The target is an ester cyclase from Ignavibacteria bacterium RBG_16_34_14, possibly a single domain of the full protein. Its binding site lies mainly on beta strands, where aromatic and other nonpolar side chains sit among charged ones.

Target sequence: MILAGCSQQTEKDSQISNEAYKKTMSRLVEDVWNNQNLDILPEVFTENAEMHLGGLDYNLKGISDIRQKYIHPTLIAFPDIRHGYDKLLIDGDMIAMMFYGEGTHKGEYDGIPAINKVLHYRGMAFFRMEGNRIAEVWTHSNWTTKFAELTK

The starting design is a 92-residue minibinder: MRRRRFDDDDDFSDEEWDRREKILRKLLRPARNKKRIAKKYGISVDFFFELLMSLLDDEDIDKLKKAAKARGYKPELIEKILEYAFNYVYNN

Here is the predicted structure of the unmutated complex.
């Protein structure tokens, strides 16, 4: 049954958008982090995406900075890293992710040489979407605390 | 289950994950409106997200007030912003 179109089309567009959002989150976690496929970053992030990691003064802008200053160094230091997420919550263009993961500290990270111990972490993030791509990220996790405990 | 942000918190129990999910559901609408709310209270968007995420860890309000003061914000704003964020549940 086709009504005036507005309510049915809006409901369909919302469902399609949620499926696209879930796909982008899955590609970030499984393809980028777990399979180390950095070639798809332009399909996951907007060109000028902003990433706010661990505080107000840590802001990365653009795919090149996100790749070179955050993702790639992390993958080199923790080459067996495995990310997962428990829940995705979606409201409009915002996604909240409850994530977890682990990796072995096998390369230099944040100035600290490898100590070959397993880092376990958990956290949460907010993502602002533009289309099917991530435009902004804010993260909150115990990574820094756990890494400090691991390396002391 | 215990509330810790940092030092001795190894893993979250199923109950702790459920608690975080319930809080996070309430925070999505304020997060969607981040620019308007940050402007309304005269704070940065980054500080607004710091406040939202502190609710997930059940942070000590006195620590948040100290953080606000260090940034030049009025500590009294913290309770107003947090109450505003939590009240979104009644409008959904």
């Amino acid at each position: 049954m086709i009504l005036a179109g507005c309510s049915q089309q809006t409901e369909k567009d919302s469902q399609i958008s949620n499926e696209a959002y879930k796909k982008t989150m899955s590609r970030l976690v499984e393809d980028v982090w777990n399979n180390q496929n950095l070639d798809i970053l332009p399909e996951v992030f907007t060109e000028n995406a902003e990433m706010h990691l661990g505080g107000l003064d840590y802001n990365l802008k653009g795919i090149s900075d996100i790749r070179q200053k955050y993702i790639h160094p992390t993958l080199i230091a923790f080459p067996d890293i495995r990310h997962g997420y428990d829940k995705l919550l979606i409201d409009g263009d915002m996604i909240a992710m409850m994530f977890y993961g682990e990796g072995t500290h096998k390369g230099e990270y944040d100035g600290i040489p490898a100590i070959n111990k397993v880092l376990h972490y958990r956290g949460m993030a907010f993502f602002r979407m533009e289309g099917n791509r991530i435009a902004e990220v804010w993260t909150h996790s115990n990574w820094t605390t756990k890494f400090a405990e691991l390396t002391k | 289950m215990r509330r810790r942000r940092f030092d001795d918190d190894d893993d979250f129990s199923d109950e702790e994950w459920d608690r975080r999910e319930k809080i996070l559901r309430k925070l999505l609408r304020p997060a969607r409106n981040k620019k308007r709310i940050a402007k309304k209270y005269g704070i940065s968007v980054d500080f607004f997200f710091e406040l939202l995420m502190s609710l997930l860890d059940d942070e000590d309000i006195d620590k948040l007030k100290k953080a606000a003061k260090a940034r030049g914000y009025k500590p009294e704003l913290i309770e107003k912003i947090l109450e505003y964020a939590f009240n979104y549940v009644y409008n959904n």

Every structure and outcome here comes from a model's prediction, and none from an experiment. Each mutant carries substitutions in the binder and is compared with the parent, the best design up to that point.

## Mutant 1

Q: Should I expect E21N and F49Y to leave binding intact, or change it?

A: Expect a large change for the worse. In the parent, Glu21 on helix 1 rests against the target's Lys87 and Leu89, and Phe49 on helix 2 meets the target's Phe126 and Trp138. Asparagine shortens the first side chain, while tyrosine adds a hydroxyl that may suit the aromatic patch poorly. The mutant cannot be placed reliably, so neither explanation can be checked.

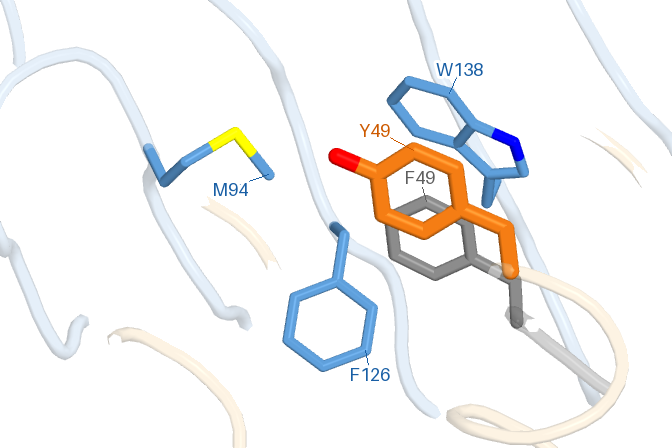
F49Y beside the target's Met94, Phe126 and Trp138, with the old side chain gray, the new one orange and target residues blue. Only one of the repeated predictions is pictured each time, with dashes for its possible hydrogen bonds; the text follows the consensus of the predictions, so the two can differ.

## Mutant 2

Q: Comment on whether E21I with D57N favors or disfavors binding.

A: The pair strongly disfavors predicted binding, and no dependable complex emerges. Both substitutions remove a negative charge. The binder's Asp57, in a loop, hydrogen-bonds to the target's His140, and neutral asparagine might be a poorer partner, but this pair alone cannot identify the cause.

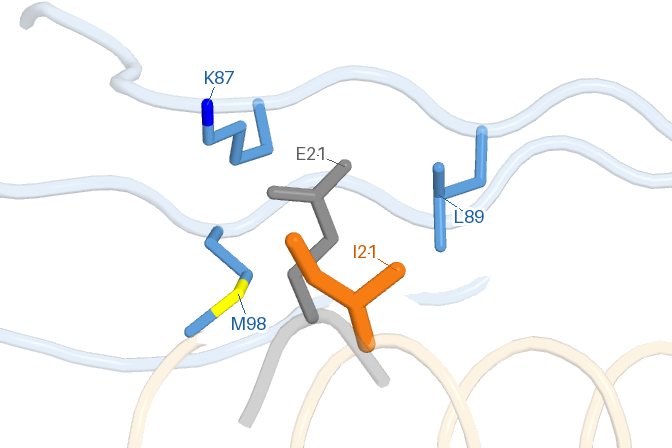
E21I with the target's Lys87, Leu89 and Met98.

## Mutant 3

Q: Do L27I and F47W make the binder stick better?

A: No, predicted binding is far worse, with no trustworthy placement. The binder's Leu27 only grazes the target's Phe126, and its Phe47 makes no lasting contact, so the interface offers little explanation. A beta-branched residue in helix 1 or a larger ring in helix 2 might disturb the binder's own fold.

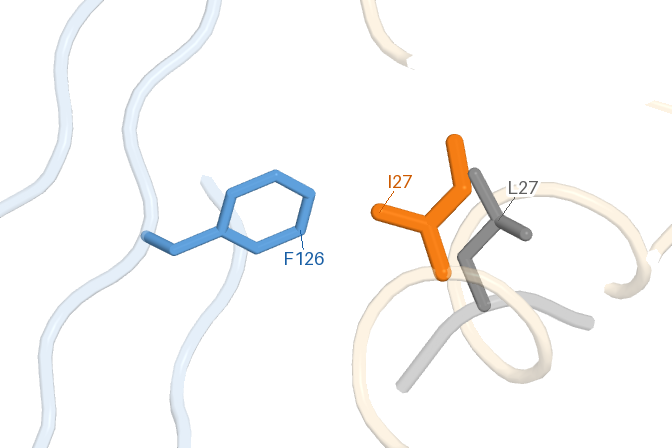
L27I near the target's Phe126.

## Mutant 4

Q: True or false: E21Q with L56G makes a weaker binder.

A: True, it is predicted to be weaker. The binder's Gln21 merely brushes the target's Lys87, Leu89 and their neighbors. Glycine removes the loop side chain that lay against the target's Met124, and the binder's Arg29 loses its salt bridge to the target's Asp91. The loosening at both substituted positions probably contributes.

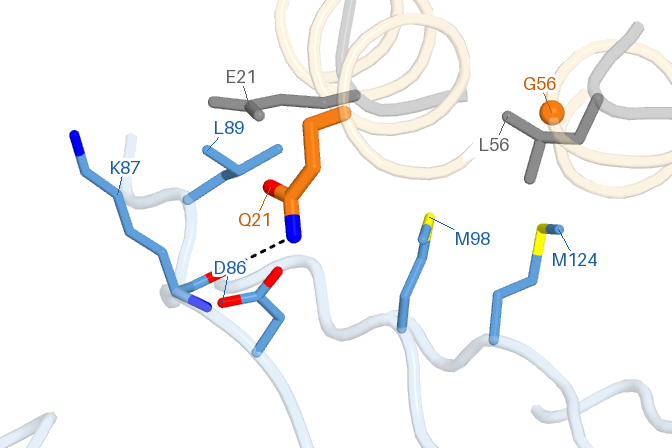
E21Q and L56G with the target's Asp86, Lys87, Leu89, Met98 and Met124.

## Mutant 5

Q: Should I expect R29Y and M53Q to preserve binding, or alter it?

A: Expect it to become much worse. The binder's Tyr29 cannot replace arginine's salt bridge to the target's Asp91 and finds no stable partner. Its Gln53 retains methionine's contact with the target's His140 but loses Phe126. Elsewhere, the binder lets go of contacts with the target's Arg122, Trp138 and Lys146, suggesting a poorer fit across the site.

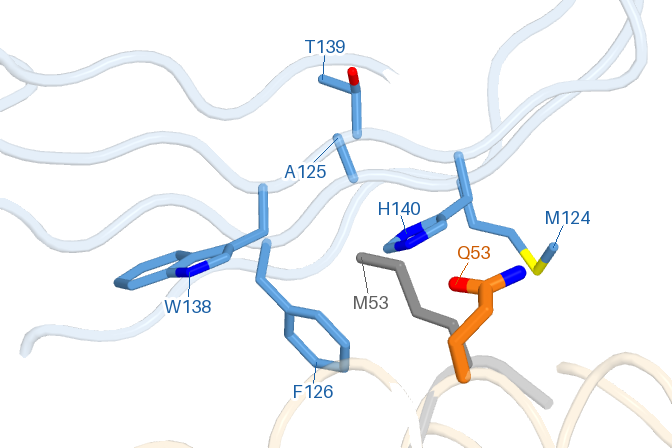
M53Q among the target's Met124, Phe126, Trp138 and His140.

## Mutant 6

Q: Comment on how F6E with E21I affects binding.

A: The pair neither favors nor disfavors predicted binding, and the parent stays. Binder position 6, in a loop, has no firm contact before or after. Ile21 still rests on the target's Lys87, although its Leu89 contact and a salt bridge to the target's Lys146 disappear. Isoleucine can therefore be tolerated here, which casts suspicion on D57N, or the combination, in mutant 2.

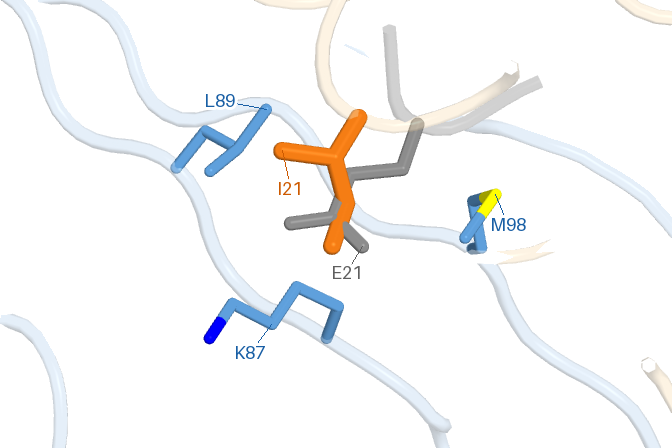
E21I alongside the target's Lys87, Leu89 and Met98.

## Mutant 7

Q: Would R20I and F49L give a tighter hold on the target?

A: No, the predicted hold is much poorer, and the binder's position becomes uncertain. In the parent, Arg20 on helix 1 lies against the target's Met124, which the shorter isoleucine may not reach. Leucine keeps binder position 49 nonpolar but offers no ring to the target's Phe126 and Trp138. Either change could matter.

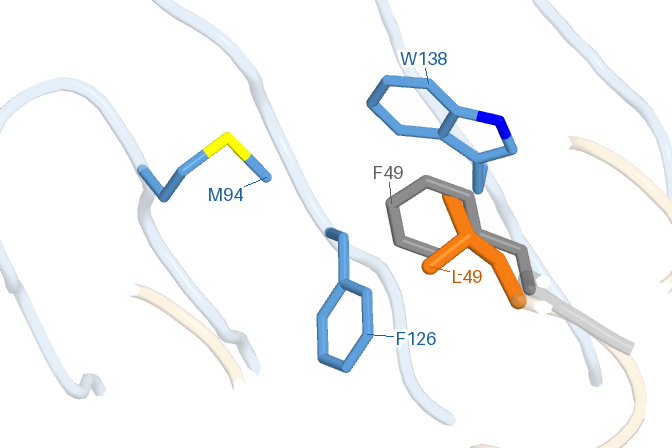
F49L facing the target's Met94, Phe126 and Trp138.

## Mutant 8

Q: True or false: D11H with R32S weakens binding.

A: True, the model predicts weaker binding. Arg32 on helix 1 lies against the target's Met94 and forms a salt bridge with its Asp91, whereas short, neutral serine does neither. Binder position 11 only trades a glancing contact with the target's Arg122 for one with Asp86. The binder shifts, gaining some contacts and losing others, plausibly because its arginine anchor is gone.

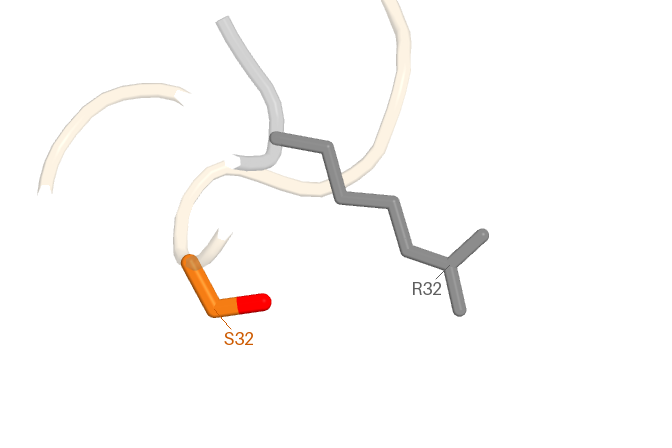
R32S with the old binder laid onto the new pose, and no target residue close enough to draw.

## Mutant 9

Q: Should I expect D60F and A67I to leave binding as it is?

A: No, expect a change for the better. Neither original residue on helix 3 holds on to the target, but Phe60 now lies against the target's His140 and Ile67 against its Gly55. The larger nonpolar side chains appear to extend the interface. The binder's Arg5, Phe6 and Phe49 also gain contacts with the target's Tyr100, Gly101 and Met94, respectively. Both substitutions carry forward into the new parent.

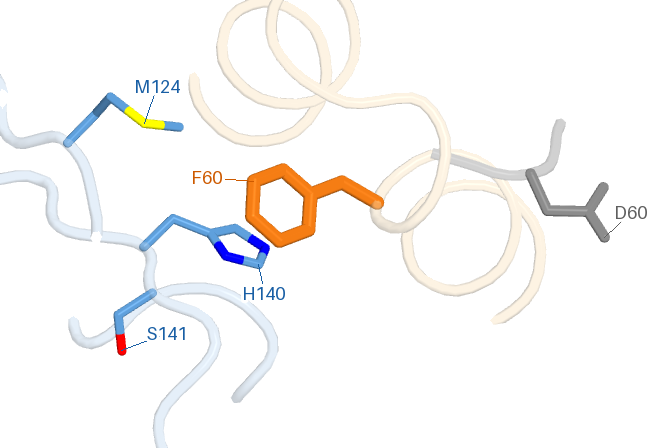
D60F with the target's Met124, His140 and Ser141, the old binder laid onto the new pose.

## Mutant 10

Q: Comment on whether E21K with L27S helps or hinders binding.

A: The pair greatly hinders predicted binding, leaving no reliable complex. In this parent, Glu21 forms a salt bridge with the target's Lys87, so lysine would replace attraction with repulsion. Serine also strips nonpolar bulk from binder position 27, near the target's Phe126. Since mutant 6 tolerates a neutral residue at position 21, a positive charge may be more harmful than simply losing the acid.

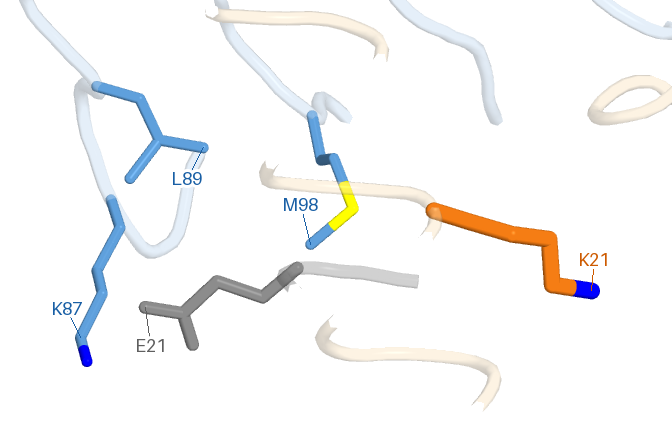
E21K near the target's Lys87, Leu89 and Met98, the mutant laid onto the parent's pose.

## Mutant 11

Q: Do L24K and L28F improve the binder's grip?

A: No, the predicted grip is far worse, and the model cannot settle on a placement. Both helix 1 leucines nestle against the target's Leu89, Ala96 and Phe126, with Leu24 also reaching Met98 and Leu28 reaching Met94. Lysine would bury a charge in this greasy patch, and phenylalanine may crowd it.

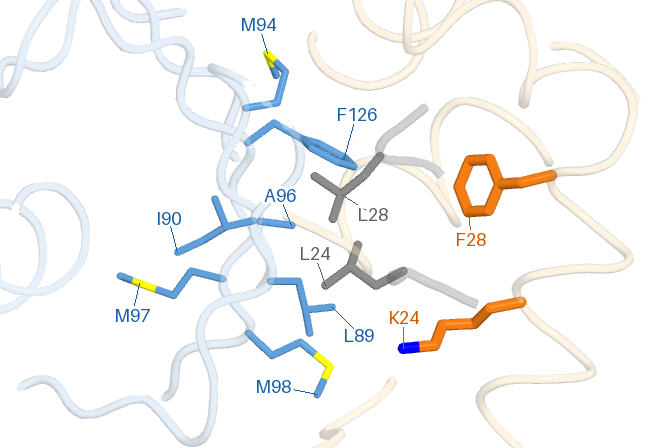
L24K and L28F by the target's Leu89, Met94, Ala96, Met98 and Phe126, the mutant laid onto the parent's pose.

## Mutant 12

Q: True or false: D8N with K63R makes a weaker binder.

A: False; predicted binding barely shifts, and the parent is kept. Binder position 8, in a loop, still touches the target's His120, and position 63 on helix 3 still touches its Gly55. These conservative substitutions seem to do the same jobs, although the binder's Arg4 slips away from the target's Asp86.

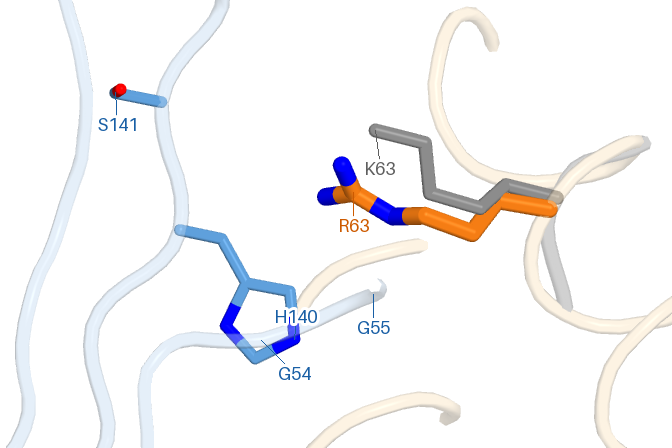
K63R near the target's Gly54, Gly55, His140 and Ser141.

## Mutant 13

Q: Should I expect F49L and E59D to maintain binding, or change it?

A: Expect a steep decline. The binder's Phe49 spans the target's Met94, Phe126 and Trp138, but leucine keeps only Trp138. On helix 3, Asp59 loses glutamate's faint contact with the target's Asn142. The binder shifts and also sheds contacts with the target's Gly54, Asp86 and Tyr100. Every mutant replacing Phe49 fares much worse, suggesting that its ring fits particularly well, though each has a second substitution.

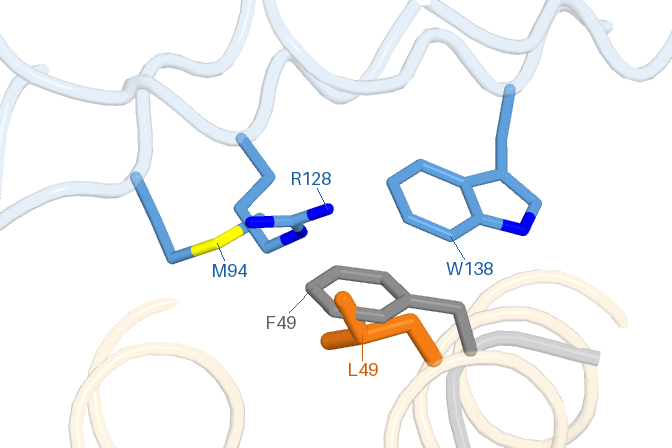
F49L with the target's Met94, Arg128 and Trp138, the old binder laid onto the new pose.

## Mutant 14

Q: Comment on whether Y41F with L51V favors or disfavors binding.

A: The pair favors predicted binding, and both substitutions join the parent. Neither position 41 on helix 1 nor position 51 on helix 2 holds the target, before or after. The binder's Asp57 gains a hydrogen bond to the target's His140 while its Glu50 loses one, and two loop contacts lapse. These exchanges do not explain the gain, which may arise within the binder.

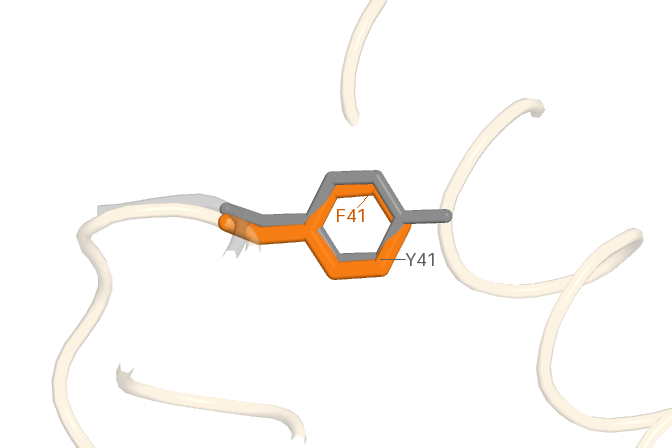
Y41F, with no target residue near enough to be drawn.

## Mutant 15

Q: Will D46E and F60D make the binder stick better?

A: No, they make predicted binding much worse. Asp46 on helix 2 hydrogen-bonds to the target's His52 and Trp138. The longer glutamate touches the target's His52 and Leu56 but makes neither bond, suggesting that reach matters as well as charge. Restoring the binder's Asp60 also gives up the ring contact with the target's His140, so the loss cannot be assigned to one substitution.

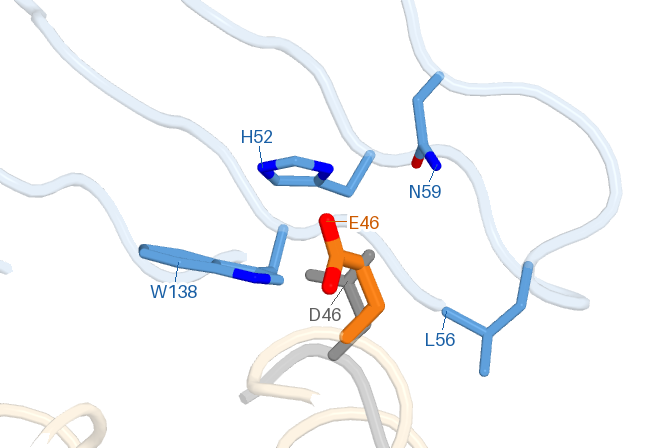
D46E among the target's His52, Leu56, Asn59 and Trp138.

## Mutant 16

Q: True or false: M53N with L55A weakens binding.

A: False, it is predicted to become stronger, and this mutant replaces the parent. Asn53 on helix 2 keeps methionine's contacts with the target's Met124 and Phe126, gives up Thr139 and His140, and hydrogen-bonds to the backbone of Trp138. Its short amide may fit where the longer glutamine of mutant 5 does not, though the two mutants differ elsewhere too. Binder position 55 stays out of contact. The binder's Leu24 and Leu52 gain nonpolar contacts, while its Asp10 loses a salt bridge to the target's Lys146.

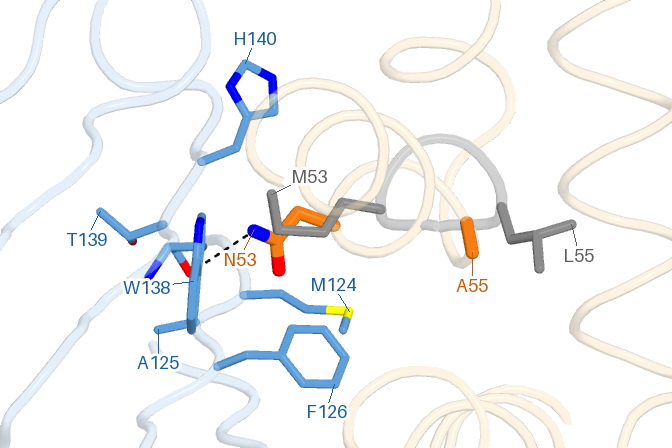
M53N and L55A with the target's Met124, Phe126, Trp138, Thr139 and His140.

## What the predictions favor

The best design is mutant 16, carrying Y41F, L51V, M53N, L55A, D60F and A67I. Its interface is modelled with confidence, and its predicted binding is far better than that of the starting design.

Final sequence: MRRRRFDDDDDFSDEEWDRREKILRKLLRPARNKKRIAKKFGISVDFFFEVLNSALDDEFIDKLKKIAKARGYKPELIEKILEYAFNYVYNN

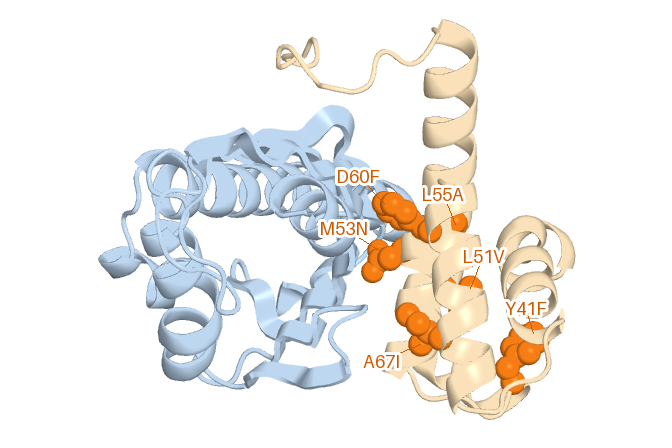
The whole final complex, with the target pale blue, the binder pale orange and side chains that differ from the start as orange spheres.

Because the substitutions come in pairs, preferences at single positions remain inferences. The predictions favor a nonpolar core, with binder leucines 24 and 28 over the target's Leu89 and Ala96, Leu56 against its Met98 and Met124, and Phe49 across its Met94, Phe126 and Trp138. Phe60 extends that coverage to the target's His140.

Around the core, they favor binder arginines 29 and 32 beside the target's Asp91, and glutamate at position 21 beside its Lys87, although isoleucine can be tolerated. Short polar side chains suit binder positions 46 and 53: aspartate bonds to the target's His52 and Trp138, and asparagine to the backbone of Trp138. The binder's Asp57 ends up paired with the target's Arg122.

The models argue against putting charge or extra bulk at the core leucines, replacing Phe49, lengthening Asp46, removing the side chain at position 56, giving up the arginines that face the target's Asp91, or setting a positive charge against its Lys87.